# Substitutions in a minibinder against an AsnC/Lrp ligand binding domain

The target is the transcription regulator AsnC/Lrp ligand binding domain-containing protein from the Cyanobacteriota/Melainabacteria group.

Target sequence: MPTSAYILIECVPGKSSELVNFIKEIAEVKTTHQVTGPYDIIIFVEAEDLRKIGENVLKKIQSTGFVSRTLTCVTVDRD

Starting binder: ETRFNRVLDSFERALATLKKDDPELYRLAMFHLKNGVLQIDNGPPDEPVLLTLVRIDKDGRPLPITFTFTPDGNFVKVVRSRN

Folding the sequences together gives this model.
Amino acid sequence: MPTSAYILIECVPGKSSELVNFIKEIAEVKTTHQVTGPYDIIIFVEAEDLRKIGENVLKKIQSTGFVSRTLTCVTVDRD
Amino acid sequence: ETRFNRVLDSFERALATLKKDDPELYRLAMFHLKNGVLQIDNGPPDEPVLLTLVRIDKDGRPLPITFTFTPDGNFVKVVRSRN
């Protein structure tokens, strides 16, 4: 069963648009929105399992150096 | 890097330990995993990582179970909702 999550991303100052463009190229990322509030970007992702979200999404996003904080909220509809 | 995944590995080990040492809390955590929300707060490199299992009861009150991990991903403690 695939795993879905919303990930809230706090971006380093001045890099939000660049990070959004990078994120849109990640296959597991289904939607990407720049937002106002304590976080700068909200994404919805889907992958084979939660570890694949870590490997294929979070690892890539964090490798940019543009991420200061993430909050991953795994959806509950899992069967 | 894999701090997120190290935390997931440590979380699985923490559950295995709870199954032996605190079966009641283990059953509650598993119920939260099936019926609640899993949140992982992966903050700055020098801050703890928090993994929270949250259910909302019928009165609208949140019932969290929070697992705390070191910045390196080692399990520290689990605290269930009080009060």
């Amino acid at each position: 069963m695939p795993t879905s999550a919303y990930i809230l991303i706090e971006c380093v100052p001045g890099k939000s648009s660049e990070l959004v463009n990078f994120i849109k190229e990640i296959a597991e990322v289904k939607t990407t929105h720049q937002v106002t509030g304590p976080y700068d970007i909200i994404i919805f992702v889907e992958a084979e399992d939660l570890r694949k979200i870590g490997e294929n999404v979070l690892k890539k996003i964090q490798s940019t150096g543009f991420v200061s904080r993430t909050l991953t909220c795994v959806t509950v509809d899992r069967d | 890097e894999t701090r997120f995944n190290r935390v997931l590995d440590s979380f699985e080990r923490a559950l295995a330990t709870l199954k032996k040492d605190d079966p009641e809390l283990y059953r509650l955590a598993m119920f939260h995993l099936k019926n609640g929300v899993l949140q992982i707060d992966n903050g700055p490199p020098d801050e703890p990582v928090l993994l929270t299992l949250v259910r909302i009861d019928k009165d609208g009150r949140p019932l969290p179970i929070t697992f705390t991990f070191t910045p390196d991903g080692n399990f520290v403690k689990v605290v269930r909702s009080r009060n």

All structures here are computer models, and every effect on binding is predicted from them rather than measured.

## 1. Asparagine 5 to tryptophan

The binder bearing tryptophan in place of Asn5, in its first helix, is predicted to underperform the starting design. Asparagine lies against target Arg51 and hydrogen bonds to its backbone. Tryptophan keeps both interactions and also reaches target Glu55, so the contacts do not explain the loss. Asn5 stays.

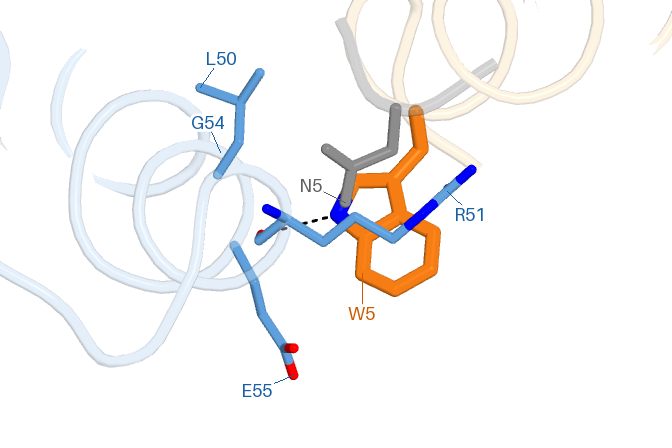
Asparagine 5 (gray) to tryptophan (orange), with target Leu50, Arg51, Gly54 and Glu55 in blue. The close-ups each come from a single predicted structure, whose polar contacts are dashed; only those that persist from model to model count as bonds in the text.

## 2. Phenylalanine 4 to leucine

Changing phenylalanine 4 to leucine brings a predicted loss of affinity. From the first helix, the ring touches Leu50, Gly54 and Leu58 on the target's helical surface and Thr72 on its strand. Leucine retains only Gly54, and binder Asn5 loses its hydrogen bond to the target Arg51 backbone. The smaller side chain probably underfills this site, and Phe4 is kept.

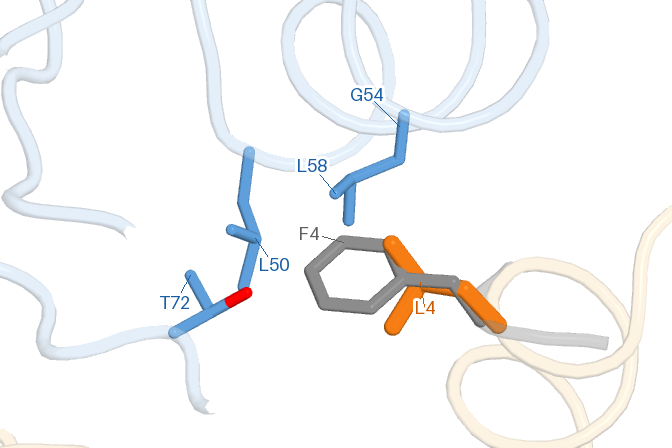
Phenylalanine 4 to leucine, with target Leu50, Gly54, Leu58 and Thr72.

## 3. Leucine 8 to phenylalanine

Modelled binding is impaired when leucine 8, a helical turn further along, becomes phenylalanine. Both side chains rest against target Leu50 and Arg51. The ring finds no new partner and may be too bulky or rigid here, so the candidate is dropped.

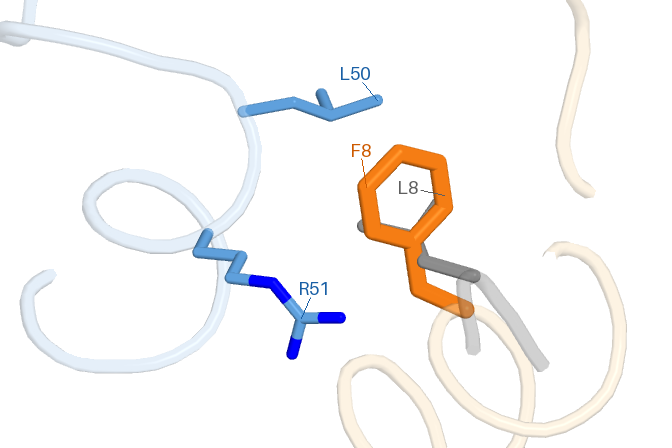
Leucine 8 to phenylalanine, beside target Leu50 and Arg51.

## 4. Asparagine 42 to threonine

The candidate carrying threonine in place of Asn42 is predicted to perform like the starting design. This residue of the binder's first strand pairs with target Thr70 through the backbone. Threonine preserves the pairing and adds a further hydrogen bond to Thr70, without evident benefit. It is not adopted.

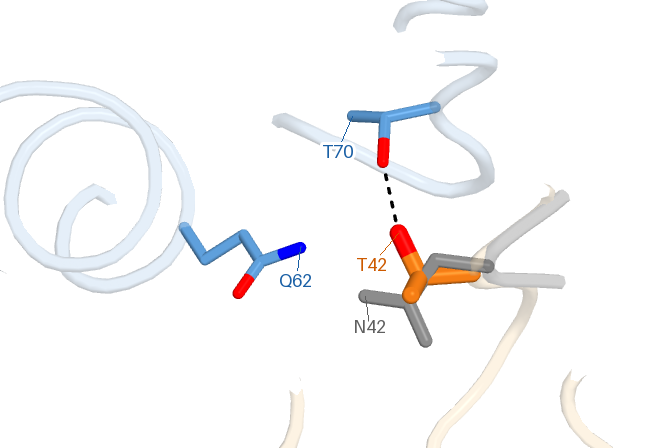
Asparagine 42 to threonine, with target Gln62 and Thr70.

## 5. Glutamate 1 to aspartate

Shortening glutamate 1 to aspartate leaves predicted affinity about level. Neither residue, in the loop at the binder's amino terminus, holds a lasting contact with the target, and the charge is unchanged. Glu1 remains.

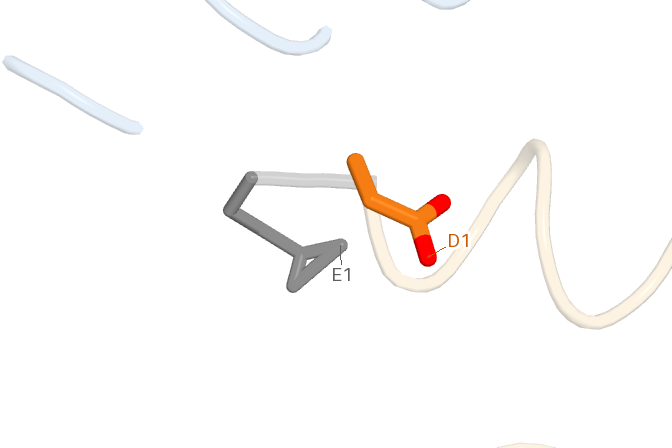
Glutamate 1 to aspartate, with the old binder laid onto the new pose and no target residue close enough to draw.

## 6. Aspartate 9 to glutamate

Computed binding is preserved when aspartate 9 becomes glutamate. Asp9, in the first helix, forms a salt bridge with target Arg51, whereas the longer glutamate only grazes it. This bridge may be dispensable because binder Glu12 also pairs with that arginine. The substitution is not carried forward.

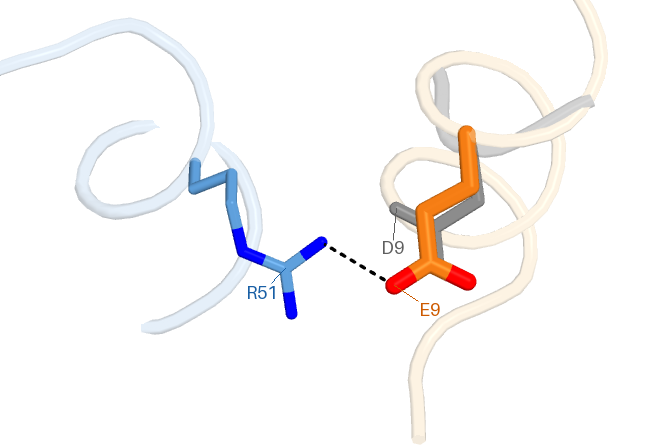
Aspartate 9 to glutamate, beside target Arg51.

## 7. Glycine 36 to isoleucine

The binder bearing isoleucine in place of Gly36 is predicted to fall far below the starting design. The glycine, in the loop before the first strand, only brushes target Val76. With isoleucine the binder cannot be placed reliably, so its contacts are unknown. The loop may need a backbone conformation that a branched residue resists, and Gly36 stays.

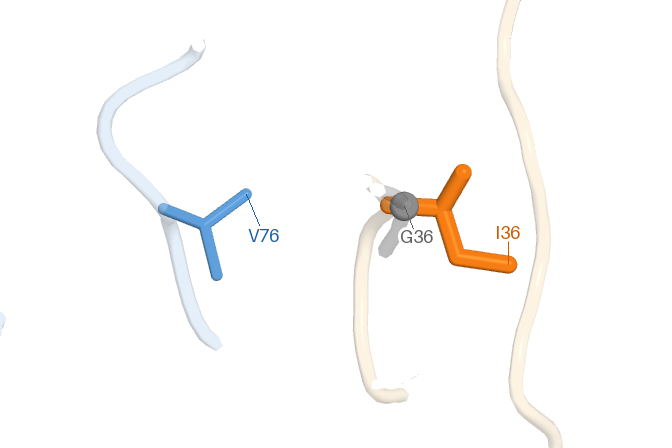
Glycine 36 to isoleucine, with target Val76.

## 8. Isoleucine 40 to phenylalanine

Changing isoleucine 40 to phenylalanine lowers predicted affinity. Either residue joins the binder's first strand to target Thr72 by a backbone hydrogen bond, and the candidate even gains a bond from the binder's Asn5 backbone to target Arg51. These contacts leave the loss unexplained, although the ring may fit poorly. Ile40 is retained.

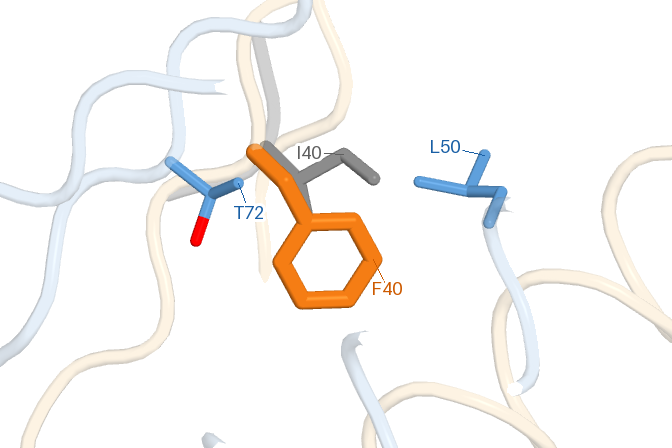
Isoleucine 40 to phenylalanine, with target Leu50 and Thr72.

## 9. Leucine 38 to tryptophan

Binding is expected to weaken when leucine 38, in the same strand, becomes tryptophan. Leucine lies against target Val74 and pairs with its backbone. Tryptophan does both and extends to target Leu50, but accommodating the indole perhaps costs more than that contact returns. The starting design remains the best design so far.

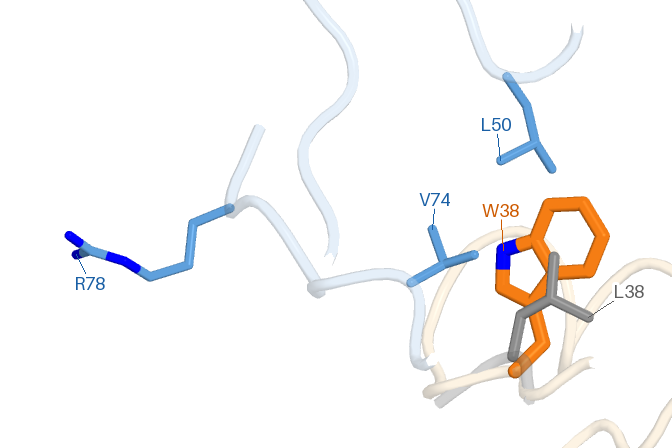
Leucine 38 to tryptophan, with target Leu50, Val74 and Arg78.

## 10. Glutamine 39 to leucine

The candidate carrying leucine in place of Gln39 is predicted to outperform the starting design. Both residues sit against target Cys73 from the first strand, so the difference probably lies in the character of the contact: a hydrocarbon suits the largely nonpolar cysteine better than an amide that must shed water. This becomes the best design so far, and Leu39 is carried forward.

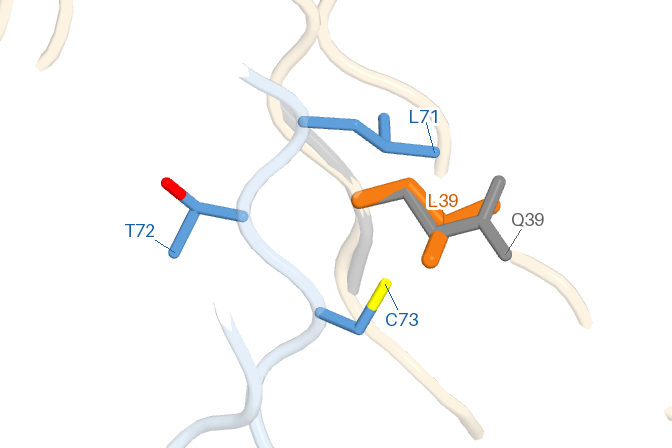
Glutamine 39 to leucine, with target Leu71, Thr72 and Cys73.

## 11. Valine 37 to isoleucine

Changing valine 37 to isoleucine gives a predicted affinity on a par with the Leu39 design. Both side chains, early in the first strand, only skim target Val74 and Val76. A hydrogen bond appears between the binder's Asn5 backbone and target Arg51 but brings no clear advantage, and Val37 stays.

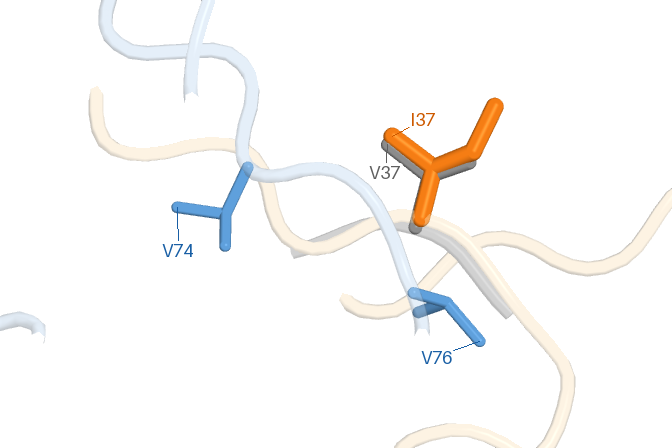
Valine 37 to isoleucine, near target Val74 and Val76.

## 12. Isoleucine 40 to tyrosine

Modelled binding is severely impaired when isoleucine 40 becomes tyrosine. The backbone pairing with target Thr72 survives, and the binder's Asn5 backbone gains a bond to target Arg51, but binder Phe4 loses its contact with Thr72. Together with the phenylalanine result, this suggests that aromatic rings crowd the position, tyrosine enough to disturb Phe4. The candidate is discarded.

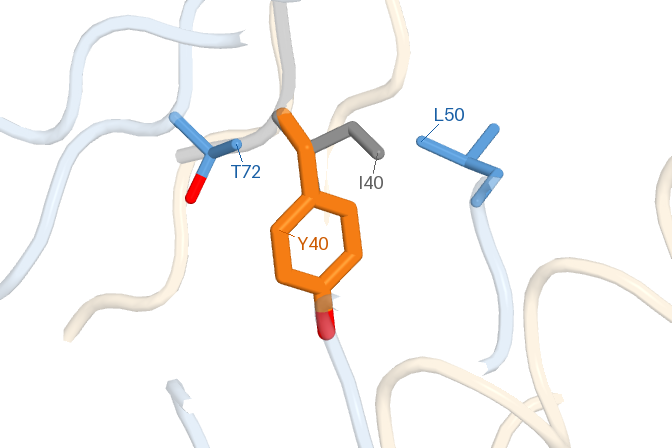
Isoleucine 40 to tyrosine, with target Leu50 and Thr72.

## 13. Asparagine 35 to glutamine

The binder bearing glutamine in place of Asn35 is predicted to underperform the best design so far. Neither residue, in the second helix, engages the target consistently, so the contacts offer no explanation. An effect on the adjoining binder loop is possible. Asn35 is kept.

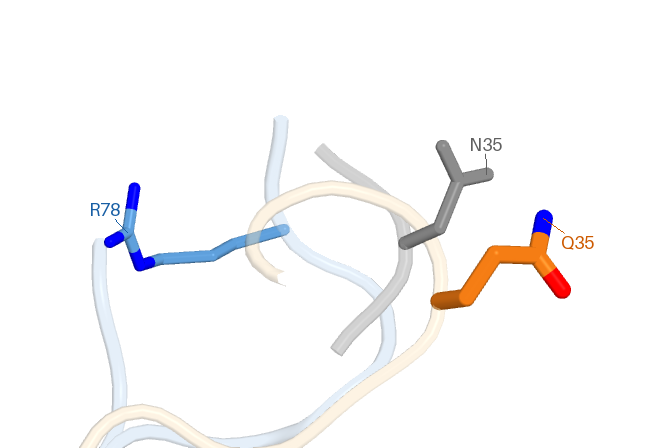
Asparagine 35 to glutamine, with target Arg78.

## 14. Glutamate 12 to proline

Changing glutamate 12 to proline produces a predicted loss of affinity. The salt bridge to target Arg51 disappears, as does the contact of binder Leu8 with that arginine. Proline also lacks the amide hydrogen that helices rely on, so lost charge and a distorted first helix could both contribute. Glu12 remains.

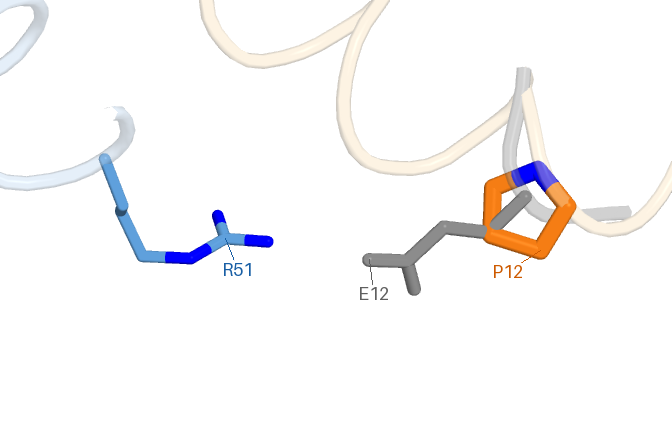
Glutamate 12 to proline, with target Arg51.

## 15. Leucine 8 to isoleucine

Computed binding is maintained when leucine 8 becomes isoleucine. The new side chain keeps target Leu50 but gives up Arg51. Given the earlier loss with phenylalanine, a medium aliphatic group against Leu50 seems to matter more than touching the arginine. With no gain, Leu8 stays.

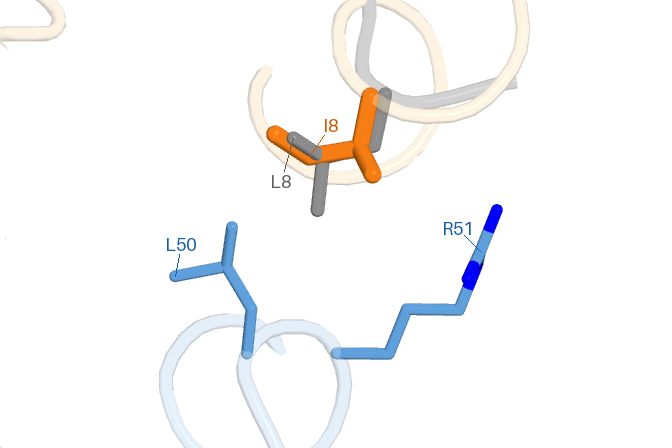
Leucine 8 to isoleucine, with target Leu50 and Arg51.

## 16. Phenylalanine 4 to leucine, alongside Leu39

The candidate carrying leucine in place of Phe4, now with Leu39 present, is predicted to perform far worse than the best design so far. Leucine reaches target Gly54 and Leu58 but misses Leu50 and Thr72, and binder Asn5 again loses its bond to the target Arg51 backbone. In both settings leucine appears unable to span the surface that the ring covers, and Phe4 is retained.

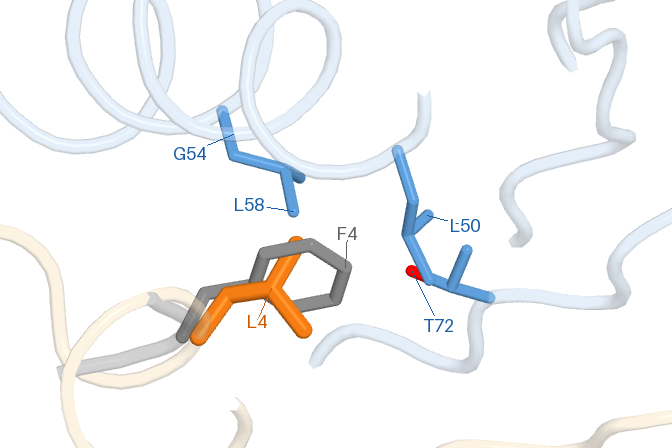
Phenylalanine 4 to leucine, shown with target Leu50, Gly54, Leu58 and Thr72.

## 17. Asparagine 42 to aspartate

Changing asparagine 42 to aspartate yields a large predicted gain in affinity, and the substitution is adopted. The backbone hydrogen bond to target Thr70 is unchanged and aspartate forms no salt bridge, so its direct contacts do not account for the gain. Because aspartate resembles asparagine in shape, and neutral threonine made little difference, charge is a plausible cause, perhaps through longer-range attraction to target Arg69 or Lys59.

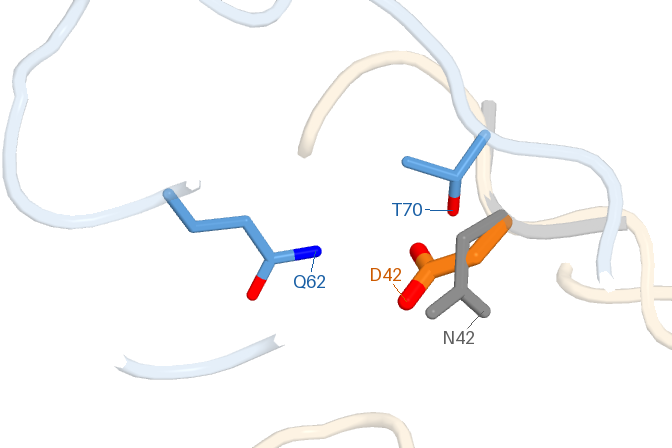
Asparagine 42 to aspartate, with target Gln62 and Thr70.

## The final design and the target's preferences

The best design overall combines glutamine 39 to leucine with asparagine 42 to aspartate. It is predicted to bind far better than the starting design, and its interface is modelled with confidence.

Final binder: ETRFNRVLDSFERALATLKKDDPELYRLAMFHLKNGVLLIDDGPPDEPVLLTLVRIDKDGRPLPITFTFTPDGNFVKVVRSRN

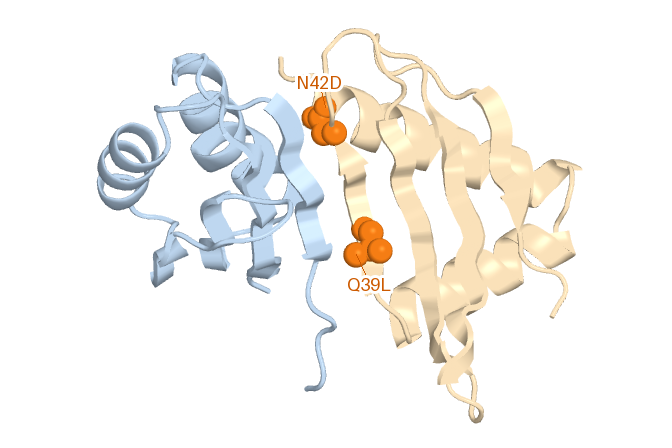
The final complex, with the target in pale blue, the binder in pale orange and the substituted Leu39 and Asp42 side chains as orange spheres.

The predictions favor a binder that pairs a strand with the target's strand and lays a helix alongside. Binder residues 38, 40 and 42 form backbone hydrogen bonds with target Val74, Thr72 and Thr70, respectively. The preferred side chains are medium and aliphatic at 38 and 40, nonpolar at 39 against target Cys73, and acidic at 42. Binder Asp41 and Glu47 form salt bridges with target Arg69, and binder Thr2 touches target Lys59, although no candidate tests these positions.

On the helix, the predictions favor phenylalanine at 4 to span target Leu50, Gly54, Leu58 and Thr72, and leucine or isoleucine at 8 against target Leu50. Binder Asn5, Asp9 and Glu12 surround target Arg51, with the Asp9 salt bridge apparently dispensable.

The predictions disfavor leucine at binder position 4, the aromatic residues tried at 5, 8, 38 and 40, proline at 12, glutamine at 35 and isoleucine in place of Gly36. Additional contacts alone are a poor guide here, since both predicted gains come from changing the polarity or charge of a residue already at the interface.